The target was an exonuclease domain-containing protein from Psychroflexus.

Target sequence: MNWLKNIFTDTSNYPDYWKDYAAAFQQKNKQRVVVLDSETTGLNPAKDKILSIGAVALHETIISVKDQFSVLVKQDFNSAESVLIHGIVKNSSHDYLTEAEAIQQLLEFIGSAKIIGHHIQFDIHMINLVLKKLNLPNLKNKVEDTSDLYAKFKGVHHPIQKSLDDLCTEFNIPKKDRHTALGDAFLTAQVYQRLLIQ

Starting nanobody, numbered sequentially along the chain: QVQLVESGGGLVQAGGSLRLSCAASGFAISLAYMYWYRQAPGKEREWVAAINNDGSSTEYADSVKGRFTISRDNAKNTVYLQMNSLKPEDTAVYYCYVGIKGEYWGQGTQVTVSA

Backbone model:
């Protein structure tokens, strides 16, 4: 009779880095917020894949420049796609992580922090697809979109859609380092700061 | 490539109803909030309705609240706007919109409400 085996199997199958991540929610650091962005091959979750993840932490409302995360993710593509992607970044081949390595480092970085991003639900879904491939649950973090924060900032009860570029222009934020996940995460963090001040 | 294609517009008498559709391609609408906007002749484009990614939350402009209903069918990758009790003031081009790693607009569908 295998009812004892069924009772206990749910707790023994996760790797230690997941268990550590889950345990972090017992003693949340409510002062730490993580702004996250990813770069992908496209916007179709059925075929597109994560190429990089960038994130930067804020403590209370202050961006911590030394508390940041940036990884490139190794992906298997057909020969044409592989040449294009590797041609752009092939000088840093030792910097590529597998999806499993990238997820482990990401979970260690974000901990129990709230995640902020611009159009963030897409990034969360793509990360959750990688977790699913690894037989792991979805992210546990609370998530908030800068588009929703911007609506609150303007004092309206409906979403207001602006691009990251338009928000940067509105708040006089120089648009440096576009086209990298970390650069966009840093720009988004500055927008977030402006949205919190008022 | 992300595309949004609206349909279902037309001419209708005041008090009538129309159902607009927005067929999306190049992304999954389940990953995004979806929006309807409209633009009347000589006016600025204005927000009409929004629906979150799983449909659990909807919001409406005051001018349409109680008359219009936004909905989604994620399996068909399509968003709808049910417009009831139409008024001449609802005459506009109606646009579907999404923000997902960029901003995308449909080409619009004309709704004309005659007195």
């Amino acid at each position: 009779m295998n009812w004892l085996k069924n009772i206990f199997t749910d707790t023994s199958n996760y790797p230690d880095y997941w268990k550590d991540y889950a345990a972090a929610f017992q003693q949340k650091n409510k002062q730490r917020v993580v702004v996250l962005d990813s770069e992908t091959t496209g916007l179709n979750p059925a075929k597109d894949k994560i190429l990089s993840i960038g994130a930067v932490a804020l403590h209370e409302t202050i961006i911590s420049v030394k508390d940041q995360f940036s990884v490139l993710v190794k992906q298997d593509f057909n020969s044409a796609e592989s040449v294009l992607i590797h041609g752009i970044v092939k000088n840093s081949s030792h910097d590529y992580l597998t999806e499993a390595e990238a997820i482990q480092q990401l979970l260690e970085f974000i901990g129990s922090a709230k995640i902020i991003g611009h159009h963030i639900q897409f990034d969360i879904h793509m990360i959750n697809l990688v977790l699913k491939k690894l037989n792991l649950p979805n992210l546990k973090n609370k998530v908030e979109d800068t588009s929703d924060l911007y609506a609150k900032f303007k004092g309206v009860h409906h979403p207001i859609q602006k691009s990251l570029d338009d928000l940067c222009t509105e708040f006089n934020i120089p648009k440096k380092d576009r086209h990298t996940a970390l650069g966009d995460a840093f720009l988004t963090a500055q927008v977030y700061q402006r949205l919190l001040i008022q | 490539q992300v595309q949004l294609v609206e349909s279902g517009g037309g001419l209708v008498q005041a008090g009538g109803s129309l159902r607009l559709s927005c067929a999306a391609s190049g992304f999954a609408i389940s990953l995004a909030y979806m929006y309807w906007y409209r633009q009347a002749p000589g006016k600025e484009r204005e927000w009409v309705a929004a629906i979150n990614n799983d449909g659990s939350s909807t919001e409406y402009a005051d001018s349409v609240k109680g008359r219009f209903t936004i909905s989604r069918d994620n399996a068909k990758n399509t968003v709808y706007l049910q417009m009831n009790s139409l008024k001449p003031e609802d005459t506009a081009v109606y646009y579907c919109y999404v923000g997902i790693k960029g901003e995308y607009w449909g080409q619009g569908t004309q709704v004309t409400v005659s007195a």

All structures and binding effects here were predicted; none of the binders was made or measured.

The first design carried E103R in CDR3, and the predicted effect was negative. E103 had rested against target K162 and hydrogen-bonded to the backbone of K162 and S163. Although it also lay near the like charge of target D166, reversing its charge left the binder without a reliable placement. The starting nanobody remained the parent sequence, the best so far and the base for further mutations.

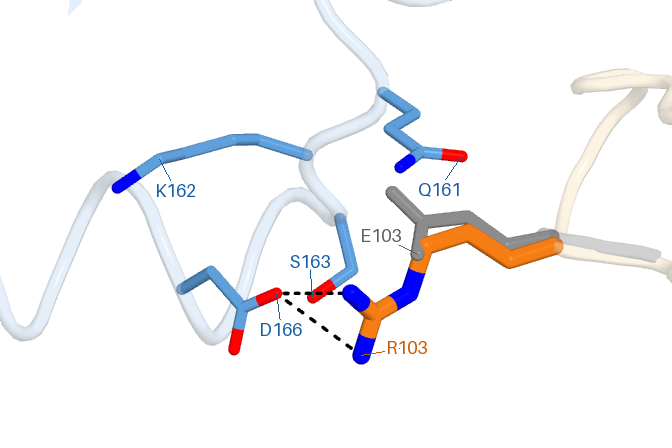
E103R beside target K162, S163 and D166, with the old side chain in gray, the new one in orange and target residues in blue. In every panel, a dashed line is a polar contact in that particular model; some don't hold up in repeat predictions, and the text doesn't count them.

With I100Y and G102N together in CDR3, the modelled interaction got weaker. I100 had leaned on target F122, while G102 only grazed target H119. The larger side chains may have crowded the loop, but the new complex was too uncertain to show this, and neither mutation could be blamed alone.

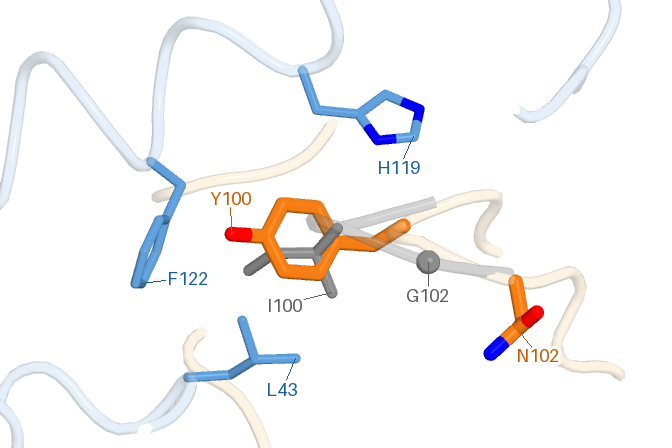
I100Y and G102N with target L43, H119 and F122.

K101E, also in CDR3, brought a predicted loss. The lysine had formed salt bridges with target D37 and D123, hydrogen-bonded to the S38 backbone and lain against L43 and F122. No dependable binding mode emerged for the glutamate, which was probably repelled by the aspartates that had suited a positive charge.

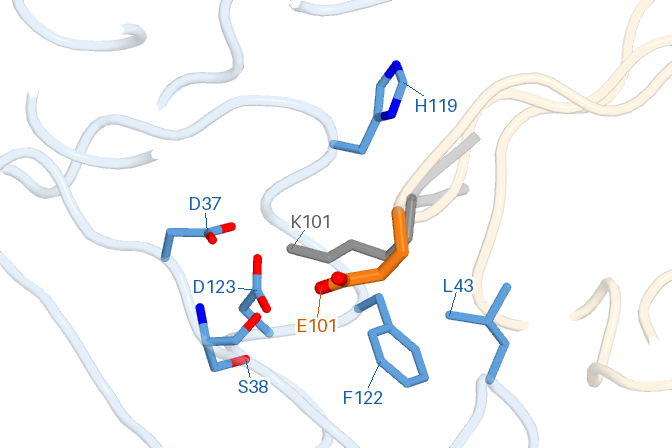
K101E among target D37, S38, L43, F122 and D123.

The CDR3 mutation G99N weakened the modelled interaction. Glycine had made only glancing contact with target H119 and Q161, and the asparagine variant could not be placed with confidence, so the contacts did not explain the result.

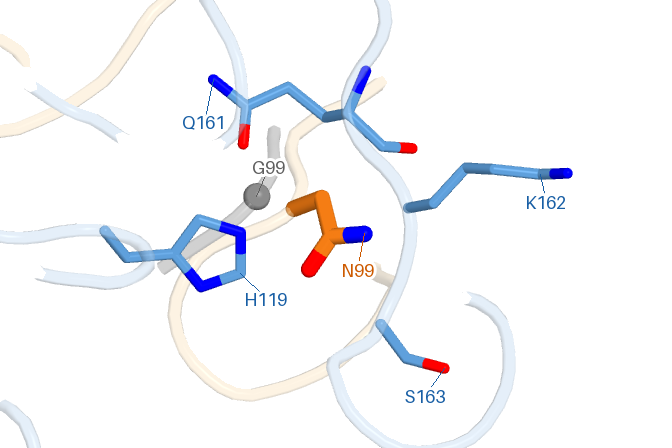
G99N near target H119, Q161, K162 and S163.

Pairing Y35R in CDR1 with Y104L in CDR3 had a negative predicted effect. Y35 had packed against target P159 and Q161 and hydrogen-bonded to the latter, whereas Y104 only brushed target L43. Position 35 thus had more to lose, but the mutations were not separated and their new contacts were uncertain.

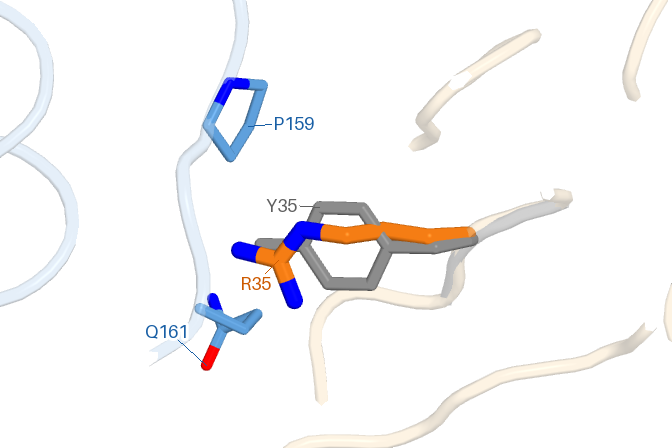
Y35R laid onto the earlier design's pose, beside target P159 and Q161.

Combining Y33W in CDR1 with G99E in CDR3 gave a predicted gain. Y33 had scarcely reached target D148 and P159, while the larger tryptophan ring settled against P159. E99 hydrogen-bonded to target H119 through both backbone and side chain, and lay along H119, Q161 and S163. In exchange, binder K101 lost its backbone bond to H119 and its contact with target F122, and binder E103 lost its bond to S163.

Either mutation could have driven the gain, although the fit of glutamate suggested that size alone had not been the trouble with G99N. This design became the parent sequence.

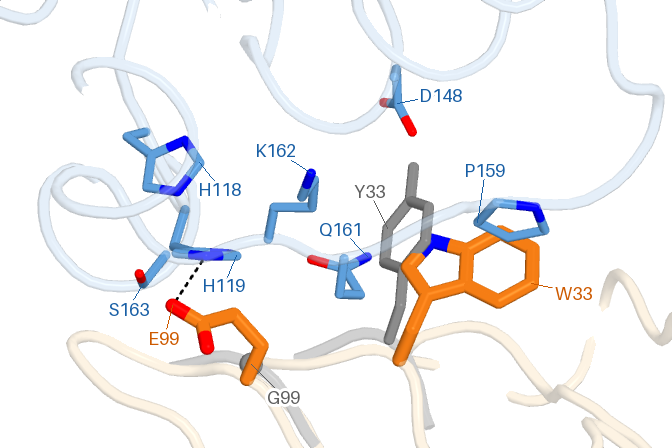
G99E and Y33W with target H119, D148, P159, Q161 and S163.

When L31I and Y35F were made together in CDR1, the modelled interaction got weaker. Isoleucine touched target P45, F122 and H125, just as leucine had. Phenylalanine stayed against target P159 and Q161 but, lacking the hydroxyl, lost the hydrogen bond to Q161. This design alone could not distinguish the cost of that bond from the cost of altered branching at position 31.

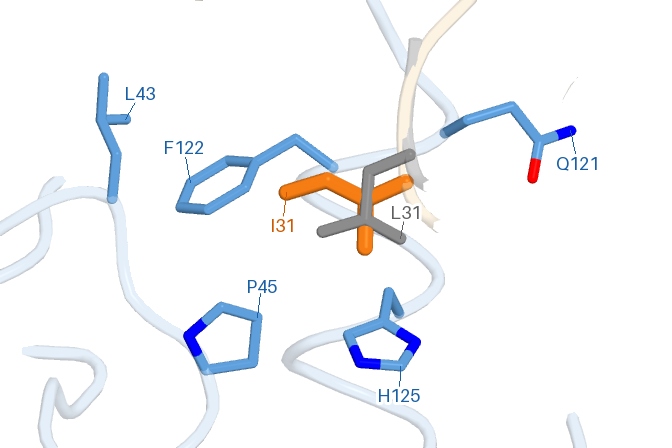
L31I beside target P45, F122 and H125.

K101R and E103Y in CDR3 produced a large predicted loss. K101 had bridged target D37 and D123 and hydrogen-bonded to the H118 backbone, while E103 had merely sat near target D166. The variant had no trustworthy placement. Arginine kept the charge, but its broad end may have fitted the acidic site poorly, or the tyrosine may have disturbed the loop.

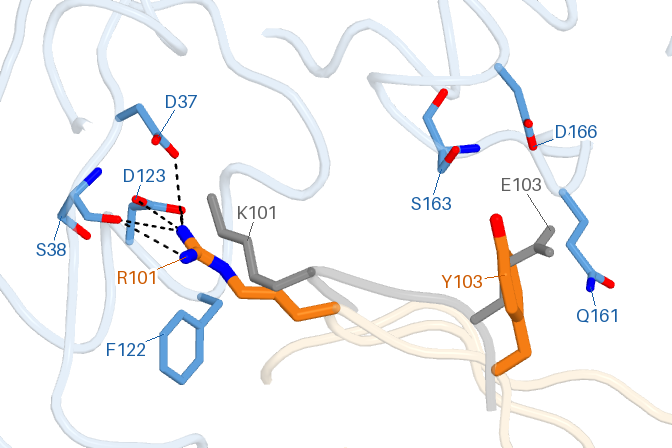
K101R and E103Y with target D37, D123, S163 and D166.

Y104F in CDR3 left the modelled interaction essentially unchanged. Phenylalanine made fuller contact with target L43 than tyrosine had, and a backbone hydrogen bond appeared between binder G26 and target N44. The hydroxyl seemed dispensable beside this nonpolar residue, but with no clear benefit the mutation was not kept.

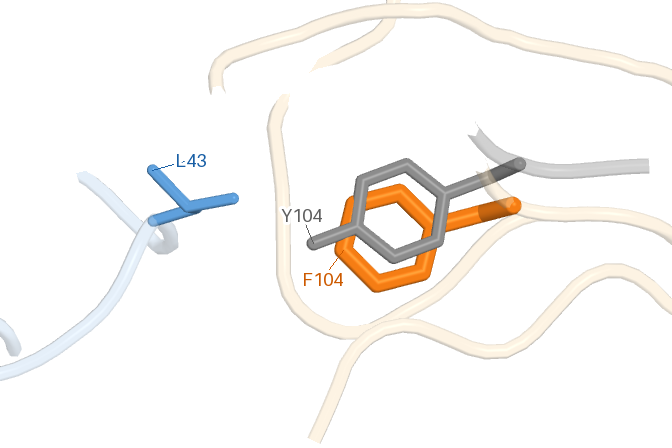
Y104F next to target L43.

For Y97V with I100W, both in CDR3, the predicted effect was strongly negative. Y97 had rested on target Q161, and I100 now only skimmed target L43, H119 and F122. Removing one ring and adding another may have reshaped the loop, but the complex was too poorly defined to reveal a cause.

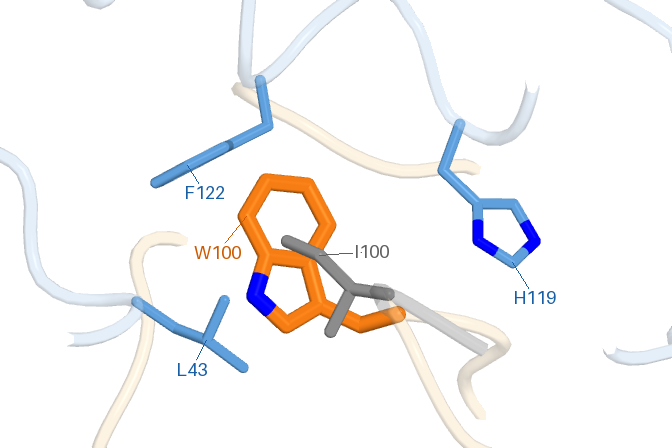
I100W near target L43, H119 and F122.

E59W in CDR2 made the modelled interaction stronger. Glutamate had simply lain against target H158. Tryptophan covered both H158 and P159 and hydrogen-bonded to the H157 backbone, and the bond between binder G26 and target N44 appeared again. A broad ring with a hydrogen-bond donor plausibly suited this loop of histidines and proline better than a carboxylate did. W59 joined the parent sequence.

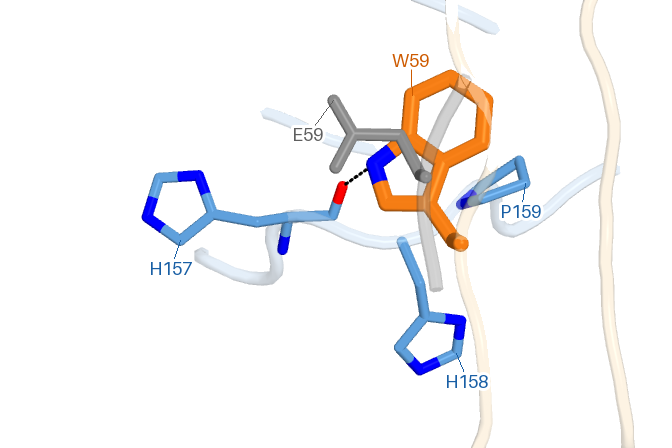
E59W beside target H157, H158 and P159.

G26H in CDR1 and A50Y in CDR2 together led to a large predicted loss. H26 gave up the backbone bond to target N44 and hardly met L43 or N44. Y50 reached target H158 as well as the P159 that alanine had touched, but binder W59 lost its hold on target H157 and P159. Contacts gained by binder Y97 and K101 did not compensate. Tyrosine may have displaced W59, or CDR1 may have needed glycine's flexibility.

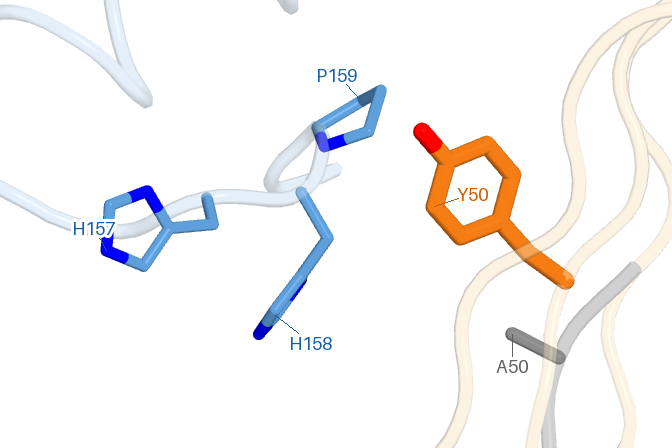
A50Y beside target H157, H158 and P159.

N53R in CDR2 produced a large predicted gain. Asparagine had made no lasting contact, whereas arginine lay against target Q121 and formed salt bridges with D145 and D148. Its length and positive charge apparently let it reach an unused acidic patch. Binder W33 also gained a hydrogen bond to D148 and packing against target D148 and A151. Binder L31, Y35 and A50 lost packing against target P45, Q161 and P159, respectively. The design was adopted as the parent sequence.

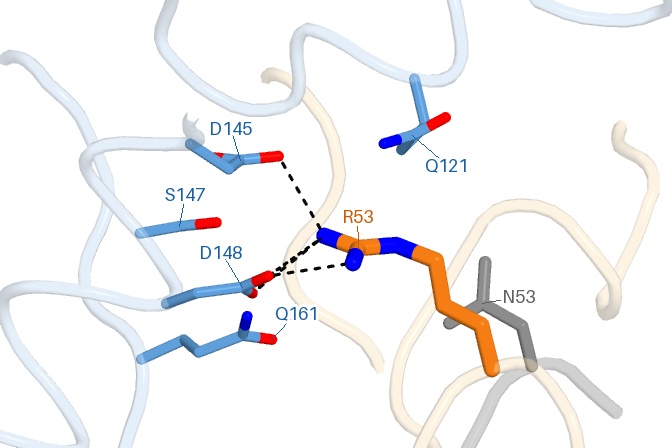
N53R with target Q121, D145 and D148.

Made on its own, Y35F had a roughly neutral predicted effect and was not carried forward. In this parent sequence, Y35 had hydrogen-bonded to the backbone of target P159 and Q161 and touched I160. Phenylalanine packed against P159 and Q161 instead, and binder K101 lost contact with target F122. The ring seemed sufficient, which cast suspicion on L31I in the earlier pair, although the background had since changed.

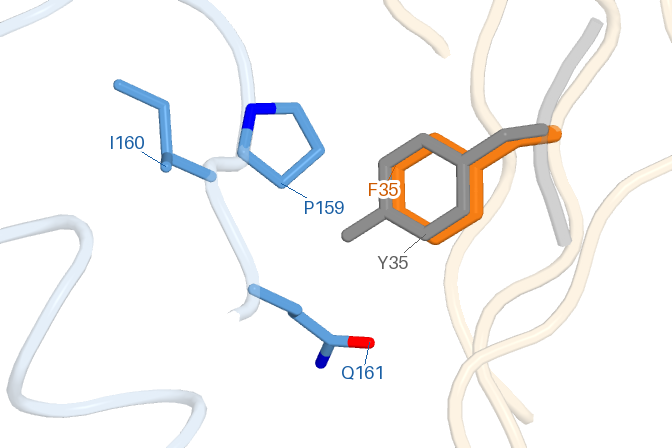
Y35F against target P159, I160 and Q161.

With Y35K at the same CDR1 position, the modelled interaction got weaker. Lysine kept a hydrogen bond to the target P159 backbone but lost the contacts with I160 and Q161, and binder W33 no longer packed against target D148. Compared with Y35F, this suggested that the aromatic ring mattered more than hydrogen bonding.

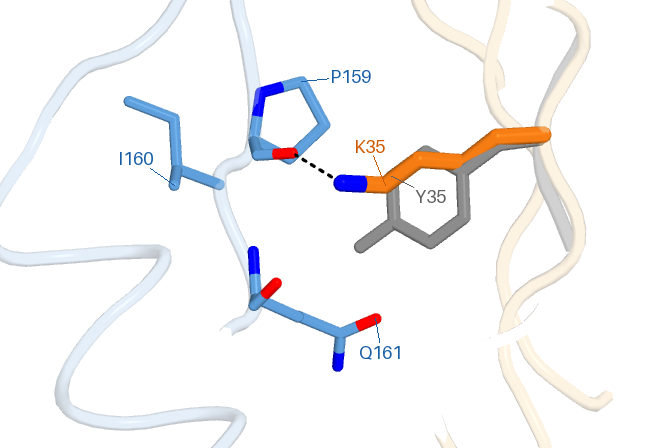
Y35K against target P159, I160 and Q161.

L31M in CDR1 resulted in a predicted loss. Methionine met target F122 and H125 as leucine had, so its own contacts offered no explanation. Elsewhere, packing was lost between binder A28 and target P45, and between binder W33 and target D148. Leucine's particular shape may have helped to seat CDR1.

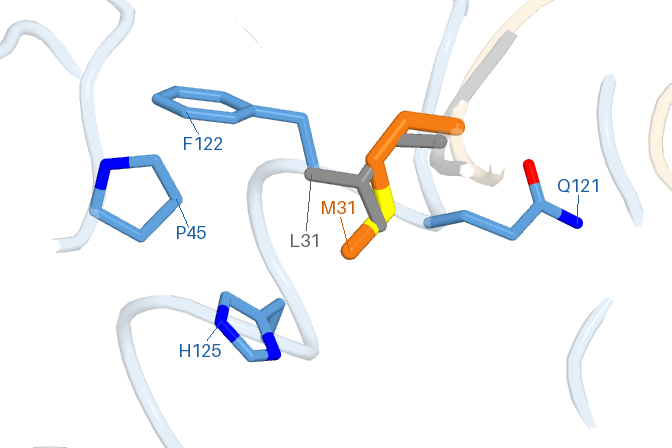
L31M near target P45, Q121, F122 and H125.

R53S in CDR2 made the modelled interaction much weaker. The short, neutral serine lost the salt bridges to target D145 and D148 and the contact with Q121, and binder W33 let go of target D148 and A151. This mirrored N53R and supported the idea that arginine both engaged the acidic patch and helped to position W33.

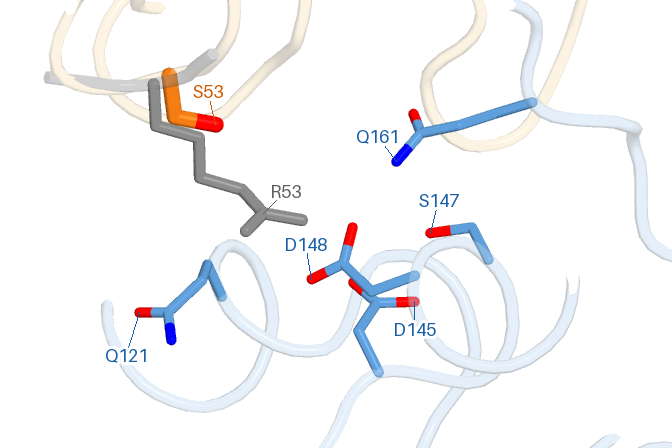
R53S with target Q121, D145 and D148.

The best design overall carried Y33W, N53R, E59W and G99E. It showed a large predicted gain over the starting nanobody, and its interface was modelled with confidence.

Final sequence: QVQLVESGGGLVQAGGSLRLSCAASGFAISLAWMYWYRQAPGKEREWVAAINRDGSSTWYADSVKGRFTISRDNAKNTVYLQMNSLKPEDTAVYYCYVEIKGEYWGQGTQVTVSA

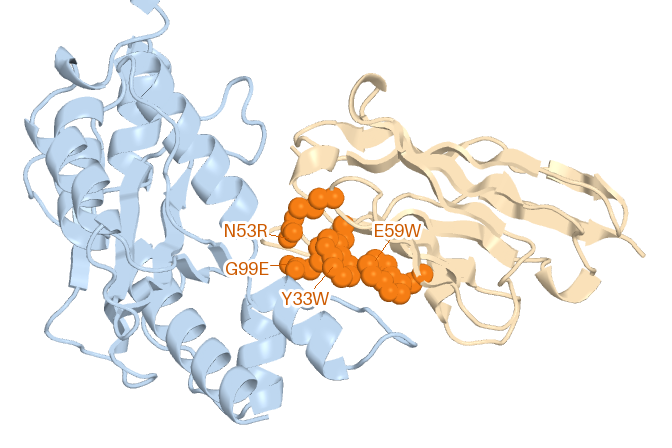
The whole final complex, with the target in pale blue, the binder in pale orange and the side chains that differ from the start as orange spheres.

Taken together, the predictions favored a positive side chain at each of two acidic sites on the target: arginine at binder position 53 for D145 and D148, and lysine at 101 for D37 and D123. They favored aromatic rings along the target loop from H157 to Q161, with tryptophan at binder position 59 and tyrosine or phenylalanine at 35. Binder W33, against target D148 and P159, and binder E99, bonded to target H119, were favored as a pair. Leucine was preferred at 31, facing target F122 and H125.

The predictions argued against an acid at 101, a short neutral residue at 53, lysine at 35, methionine at 31, asparagine at 99 and arginine at 103. Larger side chains at 26, 50, 100 and 102, arginine at 101 and valine at 97 also accompanied predicted losses, but only in paired mutations, so the case for avoiding each was less certain.